Tuning a nanobody against a Sphingobacterium heme/steroid binding protein

A tryptophan on a helical stretch of the target, with other aromatic and aliphatic side chains nearby and charged residues around them, marks the site for this nanobody. The target is a predicted heme/steroid binding protein from Sphingobacterium psychroaquaticum, or possibly one domain of it.

The target sequence is: MEHDCPTYTKSQLALRNGQDKPEIWVCYKGLIYDVSLSRLWRNGKHYEHWAGQDLTDELADAPHADHVFAKFTVIGKLA

The starting nanobody is: EVQLQASGGGLVQAGGSLRLSCAASGSIDSDWFLAWYRQSPGKERELVAKSFGRRTKYADSVKGRFTISNDAAKNTVDLQMNSLKPEDTAVYYCNAANPFILDEDDENAEVWGQGTQVTVSS

A model of the two together, with the target as the first chain:
């Protein structure tokens, strides 16, 4: 997949946790995704430790992780 | 479809240990959040421990005493409870949630087990 999109720092990503800023983003394998379509992510206090974070290592053993993110919008890259 | 069965509760003396186990009847992959909650009479259900990947979160009241773990081979999520106190007395519930499942109905995105009673005598 080819992306000509903005780059964000880890600090910028961390603000998009649904509480500091209204956006809810996560990073997987260098790409930042908007996960706000998921109702569970929108219930932010349940996932606050993981929202706005790079979850690549957390999902390393998930058998379908690459396909899971195809349904979310790519926001940009992680620097 | 995932269904959860909690077990391992019981009566234990203060200072003792218990291990709770939550068996899943479906596949729980690494993209599921796993948690234990508890509820004492007259109080709201509260988070005890939650894990996803290599990150865990514990309630302040149980840090250093409780450990959440999962065993993919056994398809279980366990809660090891050490140094138990009378205030740990509660019904304990296991929970699994997958926030990557896009479903407005969300019936397949979050599952609760039935409770298991833990009673800690002083």
């Amino acid at each position: 997949m080819e992306h000509d999109c903005p780059t964000y720092t880890k600090s910028q990503l961390a603000l998009r946790n649904g509480q500091d800023k209204p956006e809810i983003w996560v990073c997987y394998k260098g790409l930042i995704y908007d996960v706000s379509l998921s109702r569970l992510w929108r219930n932010g206090k349940h996932y606050e430790h993981w929202a706005g974070q790079d979850l690549t290592d957390e999902l390393a053993d998930a058998p379908h992780a690459d396909h899971v993110f195809a349904k979310f919008t790519v926001i940009g890259k992680l620097a | 479809e995932v269904q959860l069965q909690a077990s391992g509760g019981g009566l234990v003396q203060a200072g003792g240990s218990l291990r709770l186990s939550c068996a899943a009847s479906g596949s729980i992959d690494s993209d599921w959040f796993l948690a234990w909650y508890r509820q004492s009479p007259g109080k709201e259900r509260e988070l005890v421990a939650k894990s996803f990947g290599r990150r865990t979160k514990y309630a302040d009241s149980v840090k250093g005493r409780f450990t959440i773990s999962n065993d993919a081979a056994k398809n279980t999520v366990d809660l090891q409870m050490n140094s138990l106190k009378p205030e740990d007395t509660a019904v304990y519930y296991c929970n699994a949630a997958n926030p990557f499942i896009l479903d407005e109905d969300d019936e397949n995105a979050e599952v609760w087990g039935q409770g298991t009673q833990v009673t800690v005598s002083s």

All structures and binding outcomes here are predictions about the interface, and none has been checked by experiment. Residues are numbered sequentially along each chain, without an antibody numbering scheme.

That tryptophan is target Trp41, and at the start it touches binder Phe33 in CDR1 and Pro99 and Phe100 in CDR3. The binder's CDR2 lies against target Trp50 and Glu58. Each variant is made from, and compared with, the best design so far, called the working design.

With Phe52 to Tyr in CDR2, the binder likely ranks below the working design. Phe52 rests against target Trp50, Glu58 and Leu59, and its backbone hydrogen-bonds to Trp50. The variant cannot be placed reliably, so it is only an inference that the added hydroxyl suits this largely nonpolar spot poorly.

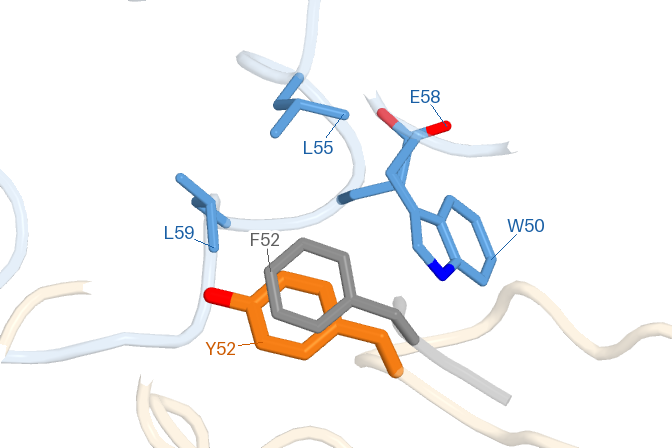
Binder Phe52 to Tyr, with the old side chain in gray, the new one in orange, and target Trp50, Leu55, Glu58 and Leu59 in blue. The close-ups each come from a single predicted structure, whose polar contacts are dashed; the description keeps to bonds found in a majority of the models.

Engagement of the target by the variant carrying Pro99 to Leu and Asp106 to Gly, both in CDR3, is predicted to wane sharply. Pro99 sits on target Leu40 and Trp41, with a backbone hydrogen bond to Ser38, while binder Asp106 forms a salt bridge with target Arg39. No dependable pose emerges. Removing a proline and adding a glycine could each loosen the loop, and glycine cannot keep the salt bridge.

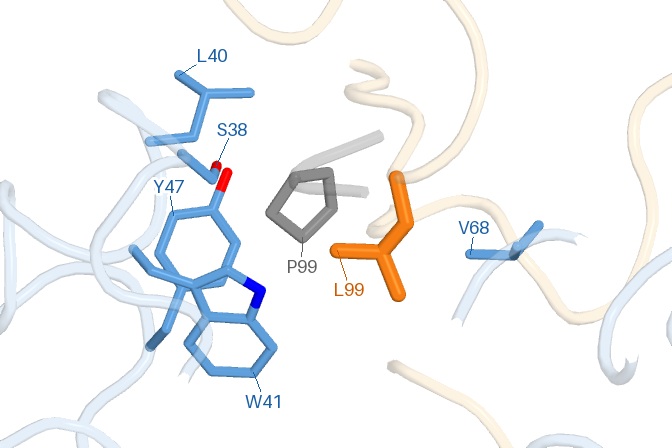
Binder Pro99 to Leu, laid onto the earlier design's pose, with target Ser38, Leu40, Trp41 and Tyr47.

For Phe52 to Asp, the computed change in binding is a large decrease. The pose is uncertain, but aspartate gives up the ring that lies on target Trp50 and Leu59, and would probably bring a negative charge near target Glu58.

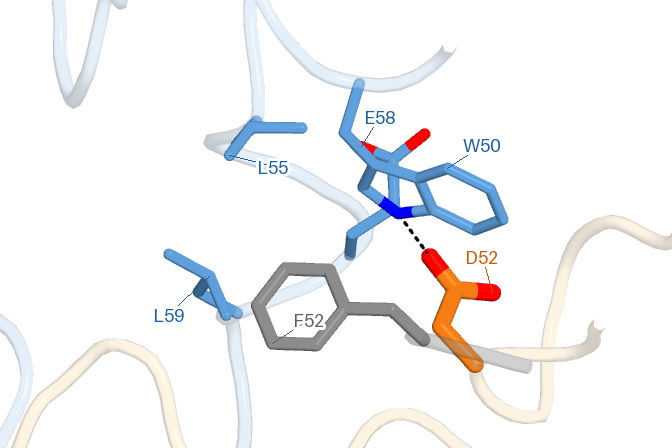
Binder Phe52 to Asp beside target Trp50, Leu55, Glu58 and Leu59.

At a glance, Gly53 to Arg in CDR2 with Phe100 to Ile in CDR3 seems to hurt predicted binding. Gly53 only grazes target Glu58, whereas Phe100 nestles among target Trp41, Leu59, Val68, Phe69 and Phe72. Isoleucine may underfill that hydrophobic pocket, but the variant has no trustworthy pose and the arginine could also be responsible.

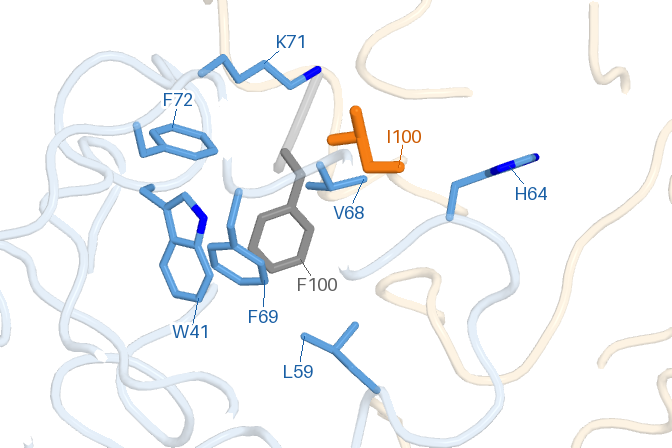
Binder Phe100 to Ile, laid onto the earlier design's pose, among target Trp41, Leu59, Val68, Phe69 and Phe72.

Introducing Glu110 to Ser in CDR3 is expected to lower binding. Glu110 merely brushes target Leu40 and the variant's placement is unclear, so the contacts do not explain the loss.

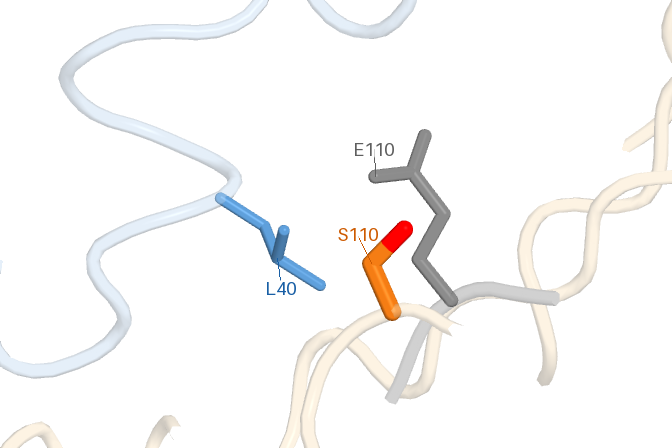
Binder Glu110 to Ser near target Leu40.

With Phe33 to Met in CDR1 and Glu110 to Val, the binder likely falls behind the working design. Phe33 meets an aromatic cluster of target Trp41, Tyr47 and Trp50, which a flexible methionine may match less well. However, no reliable pose is available, and replacing binder Glu110 alone is already costly. The starting sequence remains the working design.

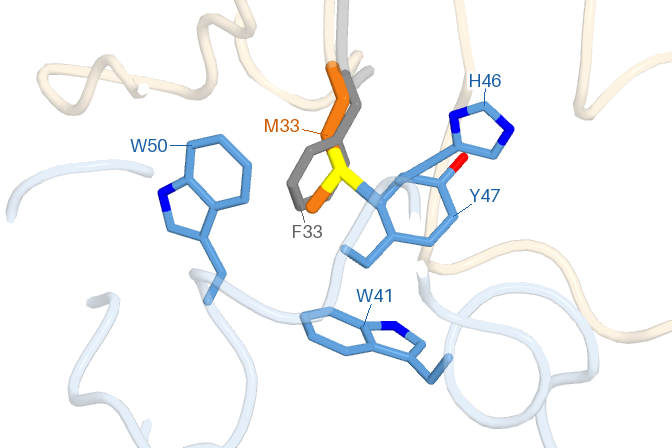
Binder Phe33 to Met with target Trp41, His46, Tyr47 and Trp50.

Engagement by the variant with Phe100 to Trp and Leu102 to Thr, both in CDR3, is predicted to intensify. Trp100 keeps contact with target Trp41, Val68, Phe69 and Phe72, loses Leu59 in this model, and adds a backbone hydrogen bond to target Lys71. Thr102 retains the leucine's contacts with target Leu37, Lys71 and Phe72, but not Ser38. Elsewhere, the backbones of binder Arg54 and target Glu58 form a hydrogen bond. The larger indole plausibly fills the pocket better, although neither substitution is tested alone. Both join the working design.

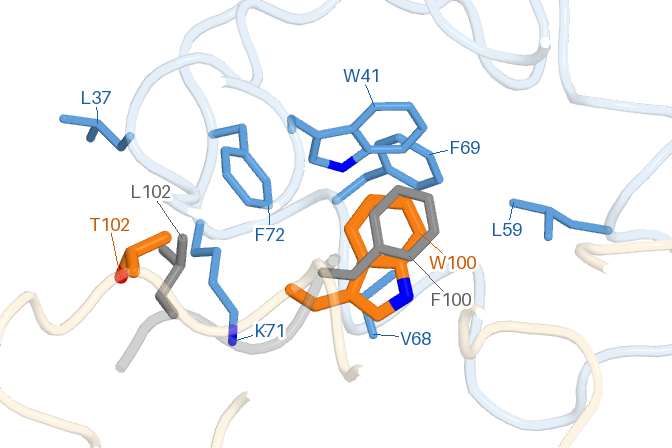
Binder Phe100 to Trp and Leu102 to Thr with target Leu37, Trp41, Val68, Phe69, Lys71 and Phe72.

For Lys50 to Leu in CDR2, the modelled change in binding is an increase. In the working design the lysine leans only on target Trp50, while leucine also reaches target His46 and Tyr47. A branched hydrocarbon probably fits these rings better and avoids the cost of partly burying a charge. This gain belongs to a single substitution, and Leu50 is carried forward.

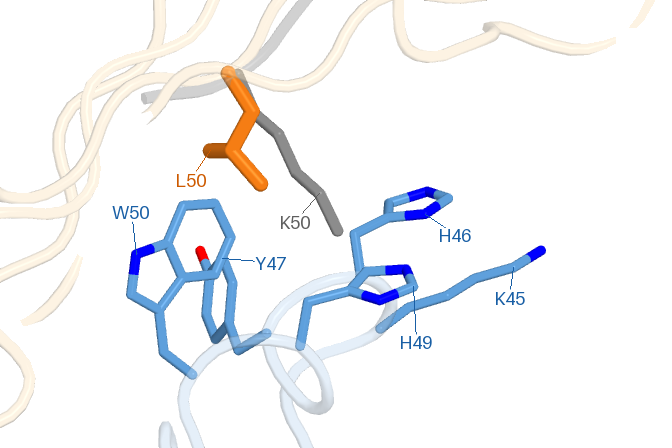
Binder Lys50 to Leu beside target His46, Tyr47 and Trp50.

On a quick look, Leu50 to Lys with Arg54 to Lys, both in CDR2, seems to hurt predicted binding badly. Lys50 hydrogen-bonds to the backbone of target His46 but gives up the leucine's packing against His46 and Tyr47. Binder Arg54 has hydrogen bonds to target Asp57 and Glu58 and a salt bridge to Asp61, whereas Lys54 hardly reaches them. Reversing the previous gain presumably explains part of the drop, and positive charge alone does not appear to preserve arginine's contacts.

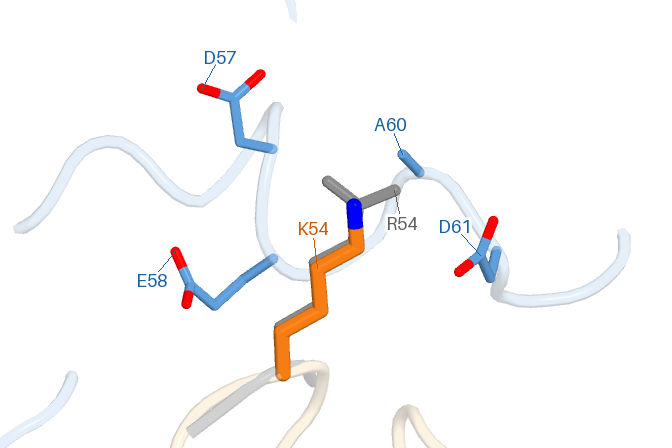
Binder Arg54 to Lys near target Asp57, Glu58, Ala60 and Asp61.

Introducing Leu50 to Phe is expected to reduce binding. The ring touches target His46, Tyr47 and Trp50 just as leucine does, but binder Phe52 loses its backbone hydrogen bond to target Trp50. The extra bulk may nudge CDR2 out of place, so Leu50 stays.

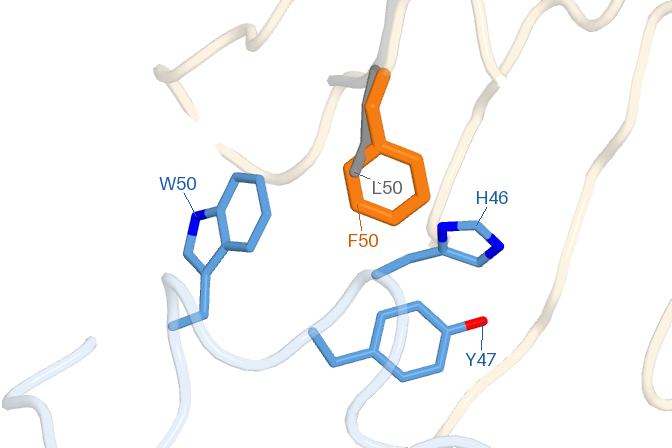
Binder Leu50 to Phe with target His46, Tyr47 and Trp50.

With Phe33 to Ser in CDR1 and Ile101 to Leu in CDR3, the binder likely ranks below the working design. Ser33 touches and hydrogen-bonds to target Tyr47 but gives up target Trp41 and Trp50, while binder framework residue Tyr37 gains a hydrogen bond to target His46. Either side chain at binder position 101 only skims target Ser38. Lost aromatic packing is a tempting explanation, but this pair cannot establish it.

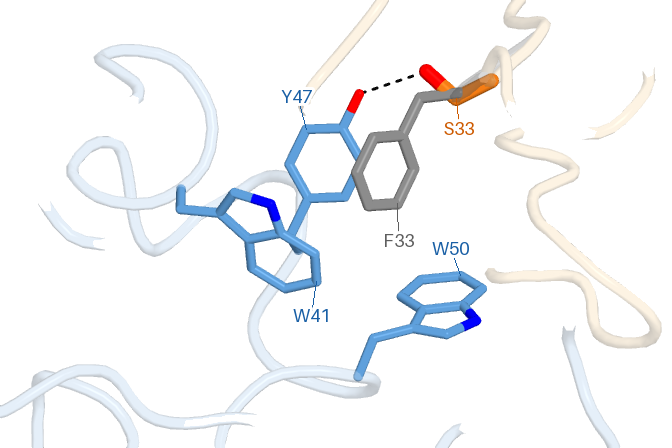
Binder Phe33 to Ser with target Trp41, Tyr47 and Trp50.

Engagement by the variant combining Phe33 to Ser with Arg54 to Tyr is predicted to strengthen. Binder Ser33 and Tyr37 again hydrogen-bond to target Tyr47 and His46, respectively. Tyr54 exchanges the arginine's polar bonds for packing against target Asp57 and Glu58, and binder Phe52 trades target Glu58 and Leu59 for Tyr47. Because Ser33 appears in both a loss and a gain, its companion substitution seems to decide the outcome, and its own effect remains unknown. Ser33 and Tyr54 enter the working design.

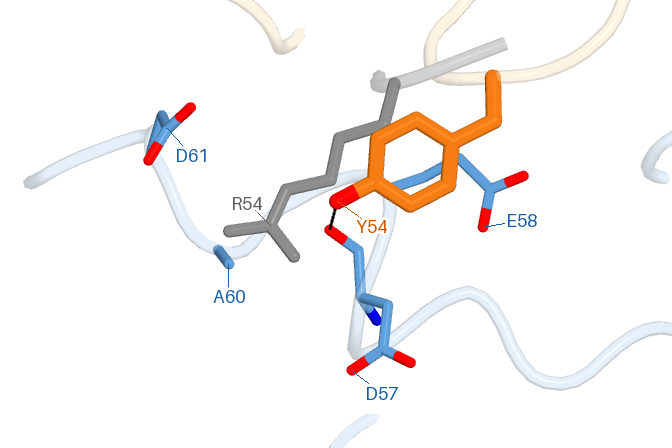
Binder Arg54 to Tyr beside target Asp57, Glu58, Ala60 and Asp61.

For Tyr54 to Thr with Pro99 to Ser, the computed change in binding is a steep decrease. Pro99 now lies against target Leu40, Trp41 and Tyr47, with backbone hydrogen bonds to Ser38 and Trp41. The variant finds no convincing pose. Serine offers less rigidity and nonpolar surface, and threonine lacks the ring that covers target Asp57 and Glu58, so either could contribute.

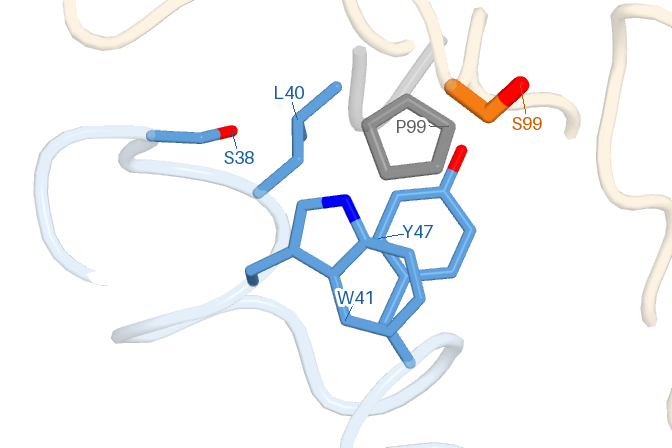
Binder Pro99 to Ser with target Ser38, Leu40, Trp41 and Tyr47.

At first sight, Phe52 to Met in CDR2 with Ala97 to Phe in CDR3 seems to hurt modelled binding severely. Phe52 rests on target Tyr47 and Trp50, and the small Ala97 on target Leu40. Without a credible pose, lost ring contacts and crowding near target Leu40 are both only possibilities.

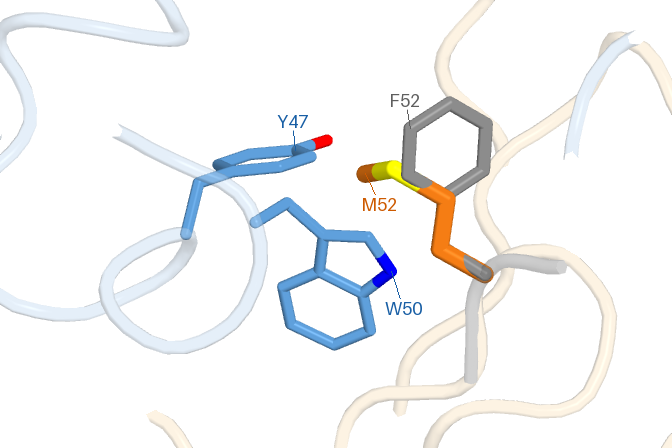
Binder Phe52 to Met, laid onto the earlier design's pose, with target Tyr47 and Trp50.

Introducing Phe52 to Tyr into the current working design is expected to lower binding. Tyrosine keeps the packing and backbone hydrogen bond with target Trp50 but touches target Leu59 instead of Tyr47, and binder Arg55 loses its hydrogen bond to target Gln53. A loss in two different backgrounds suggests that the hydroxyl itself is poorly accommodated.

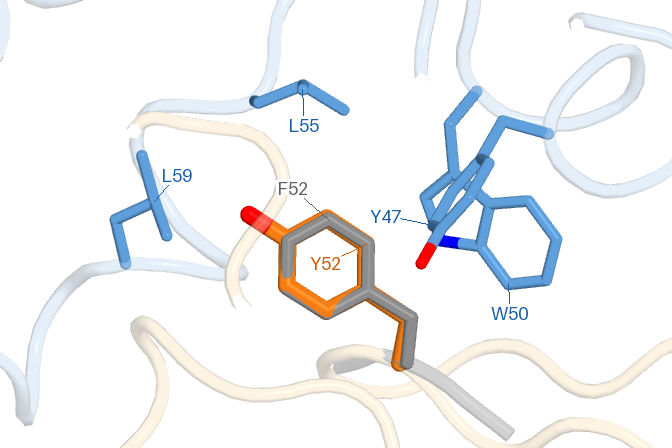
Binder Phe52 to Tyr among target Tyr47, Trp50, Leu55 and Leu59.

With Pro99 to Leu alone, the binder likely ranks far below the working design. Leucine keeps only the contact with target Tyr47, losing the packing on Leu40 and Trp41 and the backbone hydrogen bonds to Ser38 and Trp41. The binder shifts, and its Ser33 moves from target Tyr47 to His46. Proline probably holds CDR3 in a shape that fits this surface, consistent with the large loss in every variant that replaces it.

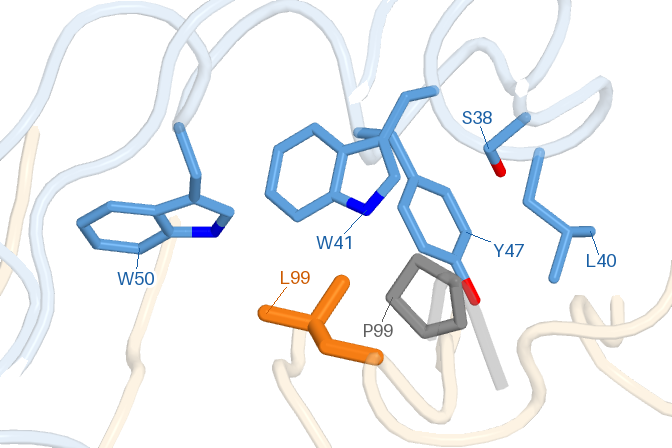
Binder Pro99 to Leu with target Ser38, Leu40, Trp41, Tyr47 and Trp50.

The best design overall carries Phe33 to Ser, Lys50 to Leu, Arg54 to Tyr, Phe100 to Trp and Leu102 to Thr. It is predicted to bind far better than the start, with moderate confidence in the modelled interface.

Its sequence is: EVQLQASGGGLVQAGGSLRLSCAASGSIDSDWSLAWYRQSPGKERELVALSFGYRTKYADSVKGRFTISNDAAKNTVDLQMNSLKPEDTAVYYCNAANPWITDEDDENAEVWGQGTQVTVSS

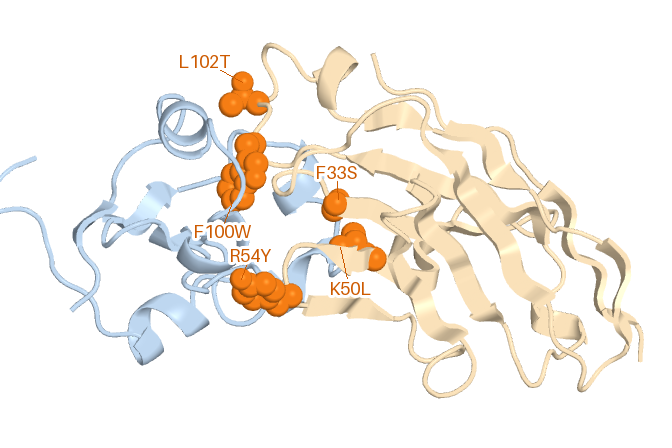
The whole final complex, with the target in pale blue, the binder in pale orange, and the side chains that differ from the start as orange spheres.

Against this target, the predictions favor a closely fitted nonpolar core built from CDR3 and CDR2. In CDR3, that means proline at 99 against target Leu40 and Trp41, and a large aromatic at 100 in the pocket lined by target Trp41, Val68, Phe69 and Phe72, best seen as tryptophan paired with binder Thr102. In CDR2, it means leucine at 50 and phenylalanine at 52 against target Tyr47 and Trp50. Binder Tyr54 along the acidic edge is favored together with Ser33. Around this core, the final model pairs acidic CDR3 residues with target Arg39, Arg42 and Lys71, and binder Arg55 and Lys57 with target Glu58 and Glu48.

The predictions argue against replacing binder Pro99, putting a hydroxyl or a negative charge at 52, and using lysine or phenylalanine at 50. They also favor keeping binder Glu110, even though it makes little contact in the starting model.